Student: The starting design is a 118-residue nanobody against a C40 family peptidase from Mycobacterium, possibly a single domain of it.

Target: YRWGAAGPDAFDCSGLVVWAYAQIGTALPHSSQALARGGQPIARANLEPGDVVVYYRAATHVGLYSGDGMVIHASTPGRPVVEVPIDAAGPYNQARRY

Starting nanobody: QVQLVQSGGGLVQAGGSLRLSCAASVRNLEDYYSGWYRQAPGKQRELVAQIYFNDYPHYADSGKGRFTISRDNAKNTVYLQMNRLKPEDTAVYYCHALNLEYGMPPAWGQGTQVTVSS

Modelled complex:
Amino acid sequence: YRWGAAGPDAFDCSGLVVWAYAQIGTALPHSSQALARGGQPIARANLEPGDVVVYYRAATHVGLYSGDGMVIHASTPGRPVVEVPIDAAGPYNQARRY
Amino acid sequence: QVQLVQSGGGLVQAGGSLRLSCAASVRNLEDYYSGWYRQAPGKQRELVAQIYFNDYPHYADSGKGRFTISRDNAKNTVYLQMNRLKPEDTAVYYCHALNLEYGMPPAWGQGTQVTVSS
Repeated sequence: YRWGAAGPDAFDCSGLVVWAYAQIGTALPHSSQALARGGQPIARANLEPGDVVVYYRAATHVGLYSGDGMVIHASTPGRPVVEVPIDAAGPYNQARRY
Repeated sequence: QVQLVQSGGGLVQAGGSLRLSCAASVRNLEDYYSGWYRQAPGKQRELVAQIYFNDYPHYADSGKGRFTISRDNAKNTVYLQMNRLKPEDTAVYYCHALNLEYGMPPAWGQGTQVTVSS
């Protein structure tokens, strides 16, 4: 998965989330801040695959929890979608379940 | 505003090794994703390796198993150790640094030529 070479990094990260949920018929906002305000808040101990993980105080980056302490995310244009440990993607803020 | 200064490239025979260095003007490089892209003549710039928070690495398939990325946070410097070099690795290598907190574009180094002769 790749978004292309241009665009803001936060847009690319939320775009991955929007794309993934569109595959199961769920429309989500194309904004990391909007994703941070919707759905149900989920405690970190209760994360399940598919939960949206939000990074930074201002919610400027998001990824998808993939299980086993890992997150799938798209960080910037021109970079591949990668799976990293949850704290390697940035400073953890919160999680949301849609 | 982040300035990146590269060193360590050059000409090497196939099978040889090079270590690229990229020194950053910031004191908190550990709060950045950083790493390396390369661009060969007539080709698009492609990711080679990136280091995430907590020094977690990611490698593109082209250098996996041969290249190692590392970071020295005290020196605000990221390194790419390239072993078992092939003529196909010939390219200009660019380091980069990115902080997602503020939505700023990535910073790029000036580029370092790596040439691998057969």

How does it sit?

Tutor: The structures and binding effects here all come from computation, so none is an experimental result. Numbering runs sequentially along each chain, without an antibody scheme.

The binder's CDR2 lays Tyr52, Phe53, Tyr56 and His58 over the target's stretch from Val82 to Pro91. In CDR1, Tyr33 meets target His73, Ser75 and Ala89. In CDR3, Leu100 and Glu101 reach Thr60 and the target's own Tyr56. Binder Tyr37, Gln50, His96 and Leu98 surround target Arg79, while framework Leu47 rests on target Pro80.

Student: What happens in the first step, binder Phe53 to Ser?

Tutor: It is computed to be strongly unfavorable. Phe53 rests against target Ala88, Gly90 and Pro91, and its backbone hydrogen-bonds to that of Ala88. With serine, no reliable binding arrangement emerges, which suggests the ring helps anchor CDR2.

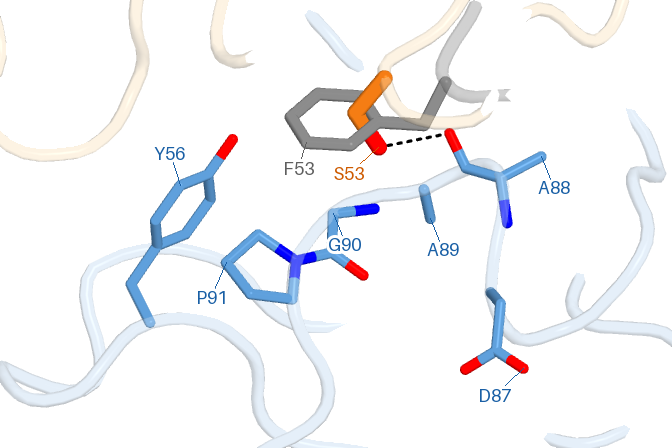
Binder Phe53 to Ser near target Ala88, Gly90 and Pro91, with the old side chain gray, the new one orange and target residues blue. Each close-up shows one of several predicted models, with close polar atoms joined by dashes; the text counts only contacts that most of the models share.

Student: And His96 to Thr, in CDR3?

Tutor: That mutation is computed to be favorable. Histidine both presses against target Arg79 and hydrogen-bonds to it, whereas threonine keeps just the hydrogen bond. A compact polar group may fit more comfortably beside the arginine. The design with Thr96 becomes the baseline.

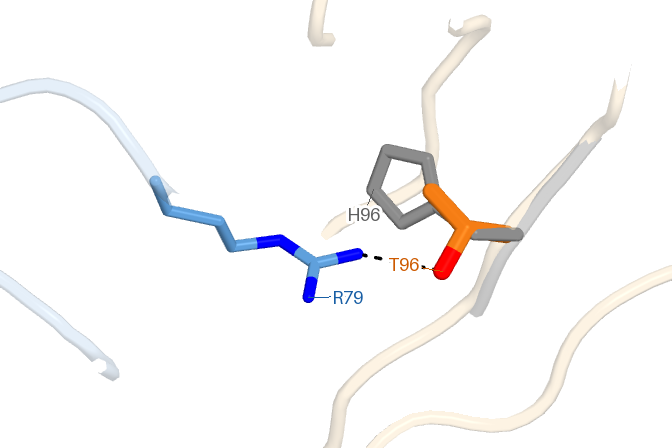
Binder His96 to Thr beside target Arg79.

Student: What about Phe53 to Tyr?

Tutor: The swap is computed to be strongly unfavorable. The ring keeps the same target contacts, and binder Asn54 gains a hydrogen bond to the backbone of target Asp87. However, binder Tyr33 loses a hydrogen bond it makes to target His61 in the baseline. The added hydroxyl may shift the fit, though the contacts hardly explain so large a penalty.

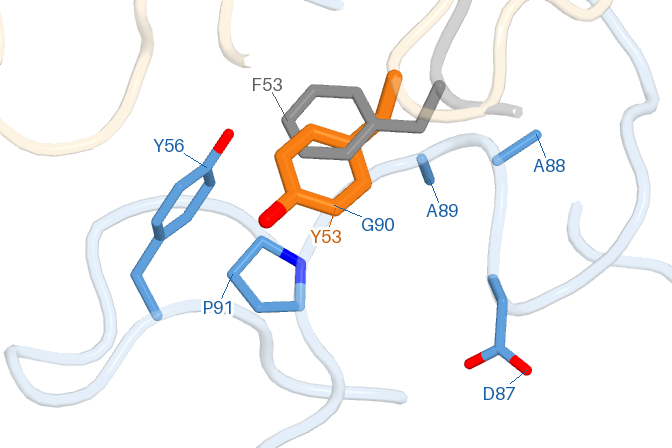
Binder Phe53 to Tyr near target Asp87, Ala88, Gly90 and Pro91.

Student: And Phe53 to Trp?

Tutor: This too is computed to be strongly unfavorable. The local contacts persist, with the same gain at binder Asn54 and loss at Tyr33. I infer that being aromatic is not enough, and that this surface suits phenylalanine's particular size and shape.

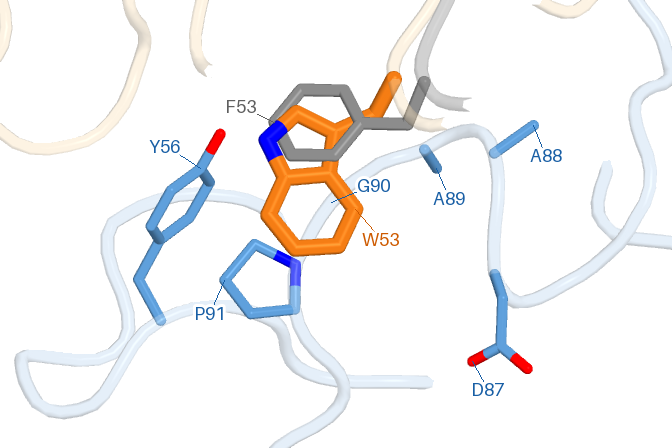
Binder Phe53 to Trp near target Ala88, Gly90 and Pro91.

Student: How does Leu100 to Tyr fare in CDR3?

Tutor: It is computed to be strongly unfavorable. Leucine lies against target Tyr56, His61 and Ser75, with a backbone hydrogen bond to Thr60. Tyrosine retains these, reaches target Tyr1 and Trp3, and hydrogen-bonds to Tyr1 and the backbones of Ala74 and Ser75. But binder Gln50 and Thr96 lose their bonds to target Arg79, and binder Tyr37 trades the target's Gly78 backbone for Thr76 and Pro77. The larger ring seems to gain local contacts by disturbing the arginine's loop.

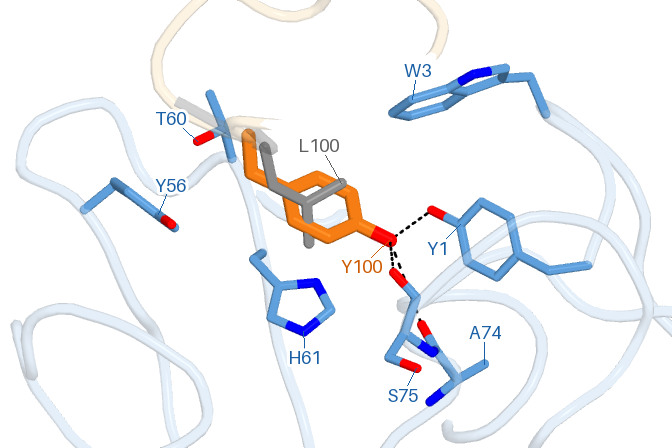
Binder Leu100 to Tyr among target Tyr1, Trp3, Tyr56, Thr60, His61, Ala74 and Ser75.

Student: What does Pro106 to Ser do?

Tutor: This CDR3 mutation is computed to be favorable. Proline only grazes target Arg79, while serine hydrogen-bonds to it. Binder His58 also picks up target Pro80, and binder Leu98 leaves target Thr76. Arginine has several hydrogen-bond donors, so another small acceptor plausibly helps. The baseline now carries Thr96 and Ser106.

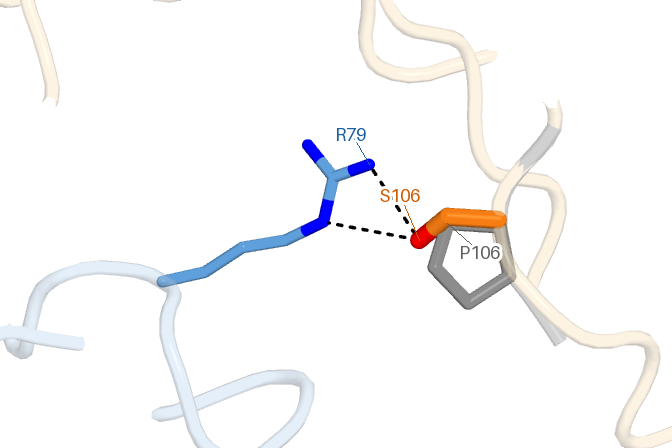
Binder Pro106 to Ser beside target Arg79.

Student: What about the binder's Tyr56 to Asp?

Tutor: It is computed to be strongly unfavorable. This CDR2 ring covers target Val84, Pro85 and Ala88, and with aspartate the complex has no dependable predicted placement. A short, charged side chain is probably a poor cover for that nonpolar patch.

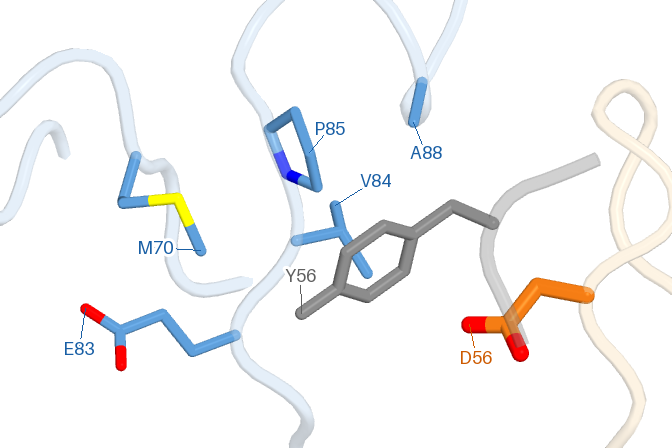
Binder Tyr56 to Asp near target Glu83, Val84, Pro85 and Ala88.

Student: And Leu98 to Gln, in CDR3?

Tutor: That is computed to be unfavorable. Leucine leans on target Arg79, and glutamine replaces this contact with a hydrogen bond. The arginine already has polar partners, so nonpolar support may be worth more here.

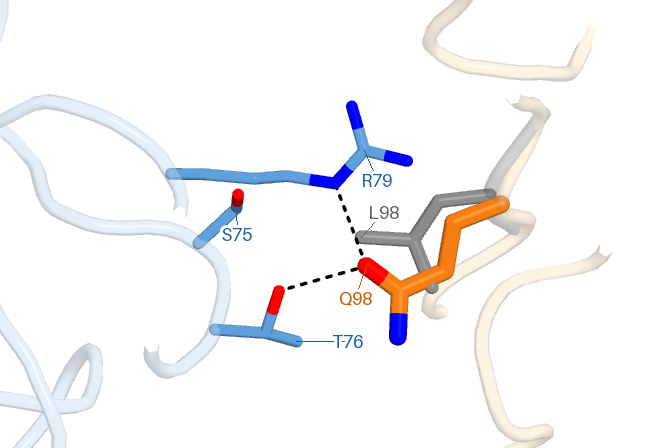
Binder Leu98 to Gln near target Ser75, Thr76 and Arg79.

Student: What does Phe53 to Ser do on the current baseline?

Tutor: Again it is computed to be strongly unfavorable. Without the ring against target Ala88, Gly90 and Pro91, the binder's position is uncertain. Thr96 and Ser106 do not compensate.

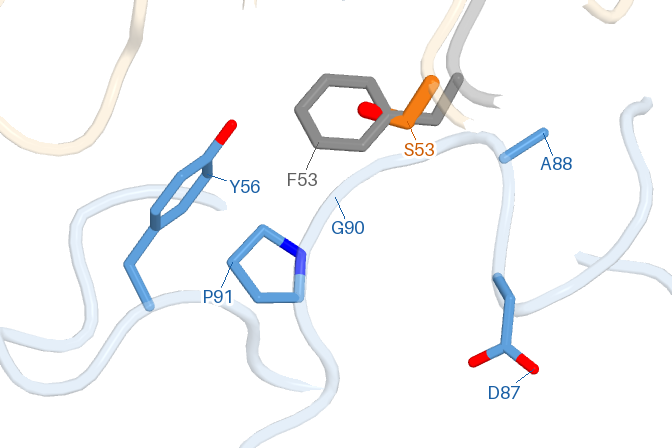
Binder Phe53 to Ser near target Ala88, Gly90 and Pro91.

Student: How about Leu100 to Ala?

Tutor: The result is computed to be strongly unfavorable. Alanine just brushes target Tyr56, giving up His61, Ser75 and the backbone bond to Thr60. Binder Phe53 and His58 also lose target Pro91 and Pro80, respectively. A methyl group appears too small to keep this part of CDR3 seated.

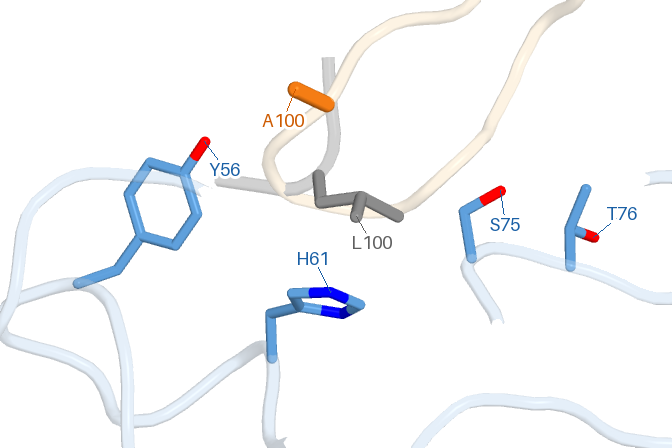
Binder Leu100 to Ala near target Tyr56, His61, Ser75 and Thr76.

Student: And Tyr33 to Gln, in CDR1?

Tutor: It is computed to be unfavorable. Tyrosine contacts target His73, Ser75 and Ala89 while hydrogen-bonding to His61 and the Ala89 backbone. Glutamine offers only a hydrogen bond to Ser75. The site apparently benefits from having a broad ring and a polar tip together.

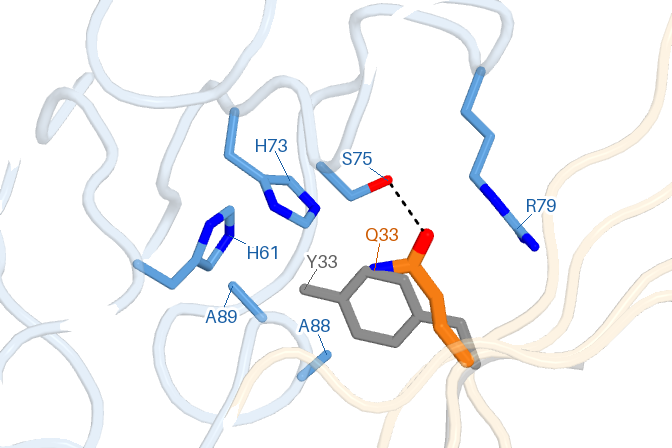
Binder Tyr33 to Gln among target His61, His73, Ser75 and Ala89.

Student: What comes of Leu100 to Pro?

Tutor: Proline is computed to be unfavorable, though less severely than alanine or tyrosine. It stays against target Tyr56 but loses His61, Ser75 and the backbone bond to Thr60. Binder Gln50 and Thr96 settle closer against target Arg79, perhaps softening the loss. Of the four side chains, leucine seems to fill this space best without disturbing its neighbors.

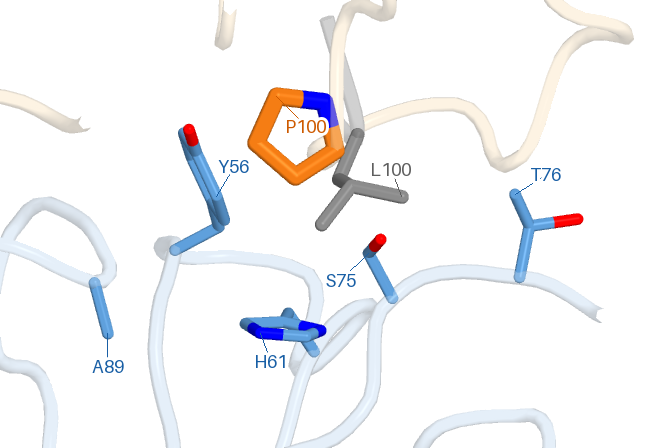
Binder Leu100 to Pro near target Tyr56, His61 and Ser75.

Student: And Gln50 to Glu, in CDR2?

Tutor: The mutation is computed to be unfavorable. The hydrogen bond to target Arg79 becomes a salt bridge, and glutamate also touches target Pro80. Meanwhile, binder Tyr52 loses target His73 and binder His58 loses Pro80. Those losses, or the cost of stripping water from a charge, may outweigh the ion pair.

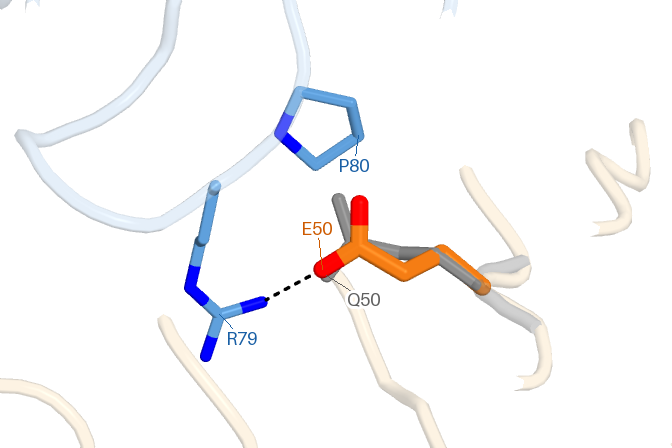
Binder Gln50 to Glu beside target Arg79 and Pro80.

Student: What about Asn54 to Tyr, also in CDR2?

Tutor: It is computed to be about neutral. Asparagine skims target Asp87 and Ala88, and tyrosine makes fuller contact with Asp87. This is probably a peripheral spot where extra contact adds little. The baseline keeps Asn54.

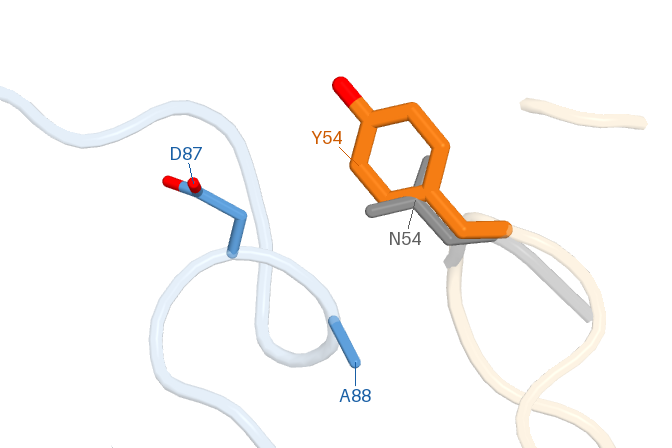
Binder Asn54 to Tyr near target Asp87 and Ala88.

Student: How does Leu98 to Ser turn out?

Tutor: It is computed to be strongly unfavorable. Serine scarcely reaches target Thr76 and Arg79, and binder Thr96 and Ser106 both lose their hydrogen bonds to the arginine. Together with the glutamine result, this suggests that leucine's nonpolar bulk holds Arg79 where its polar partners can reach it.

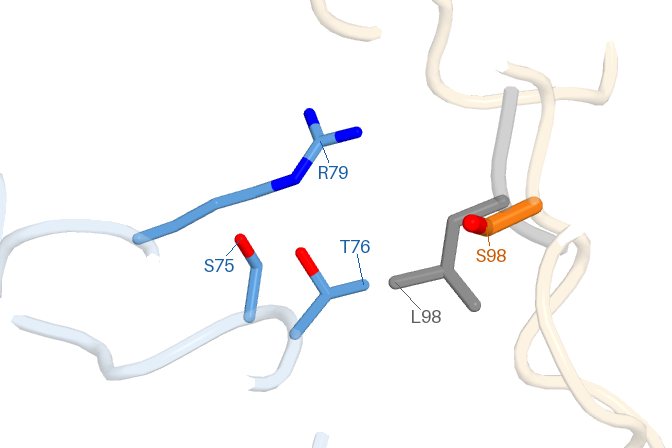
Binder Leu98 to Ser near target Ser75, Thr76 and Arg79.

Student: And Phe53 to Tyr, now with Ser106 present?

Tutor: Once more it is computed to be strongly unfavorable. The ring's contacts survive and binder Asn54 meets target Ala88, but binder Tyr33 again loses its bond to target His61, and binder His58 leaves target Pro80. The recurring Tyr33 loss hints at a shifted fit without establishing the cause.

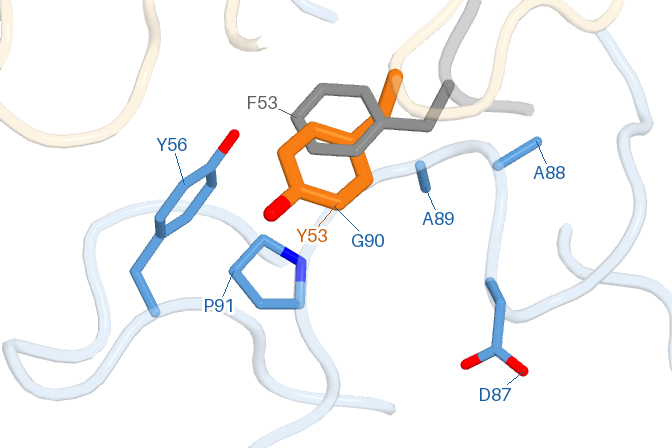
Binder Phe53 to Tyr near target Ala88, Ala89, Gly90 and Pro91.

Student: Which design comes out best overall?

Tutor: The one carrying His96 to Thr and Pro106 to Ser. It is computed to be favorable relative to the start, and its interface is predicted with confidence.

Best design: QVQLVQSGGGLVQAGGSLRLSCAASVRNLEDYYSGWYRQAPGKQRELVAQIYFNDYPHYADSGKGRFTISRDNAKNTVYLQMNRLKPEDTAVYYCTALNLEYGMPSAWGQGTQVTVSS

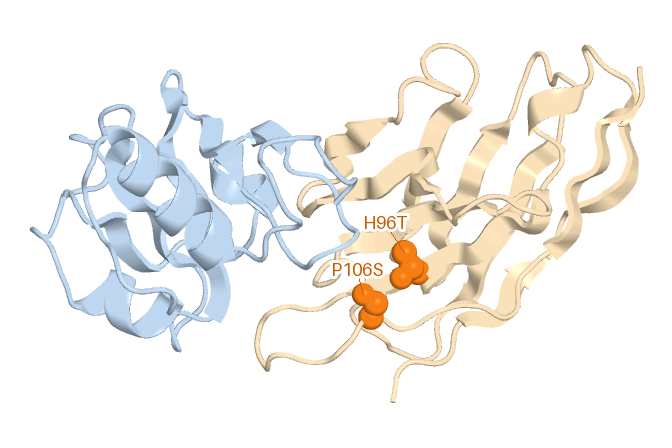
The whole final complex, with the target pale blue, the binder pale orange, and binder Thr96 and Ser106 as orange spheres.

Student: So what does this target want from a binder?

Tutor: Around target Arg79, the predictions favor neutral hydrogen-bonding partners at binder Gln50, Thr96 and Ser106, supported by nonpolar Leu98. Along the target's Val82 to Pro91 stretch, they favor aromatic cover, specifically phenylalanine at binder position 53 and tyrosine at 56. Binder Tyr52 shares that surface, though it is never varied. They also favor binder Tyr33 bridging target His61 and Ala89, and the medium-sized binder Leu100 against target Tyr56, His61 and Ser75. Binder position 54 tolerates either asparagine or tyrosine.

The predictions argue against shrinking or enlarging binder residues 53 and 100, placing an acid at 50 or 56, making 98 polar, or removing the ring at 33. An added hydrogen bond or salt bridge is not enough for better predicted binding when it comes at the expense of the surrounding fit.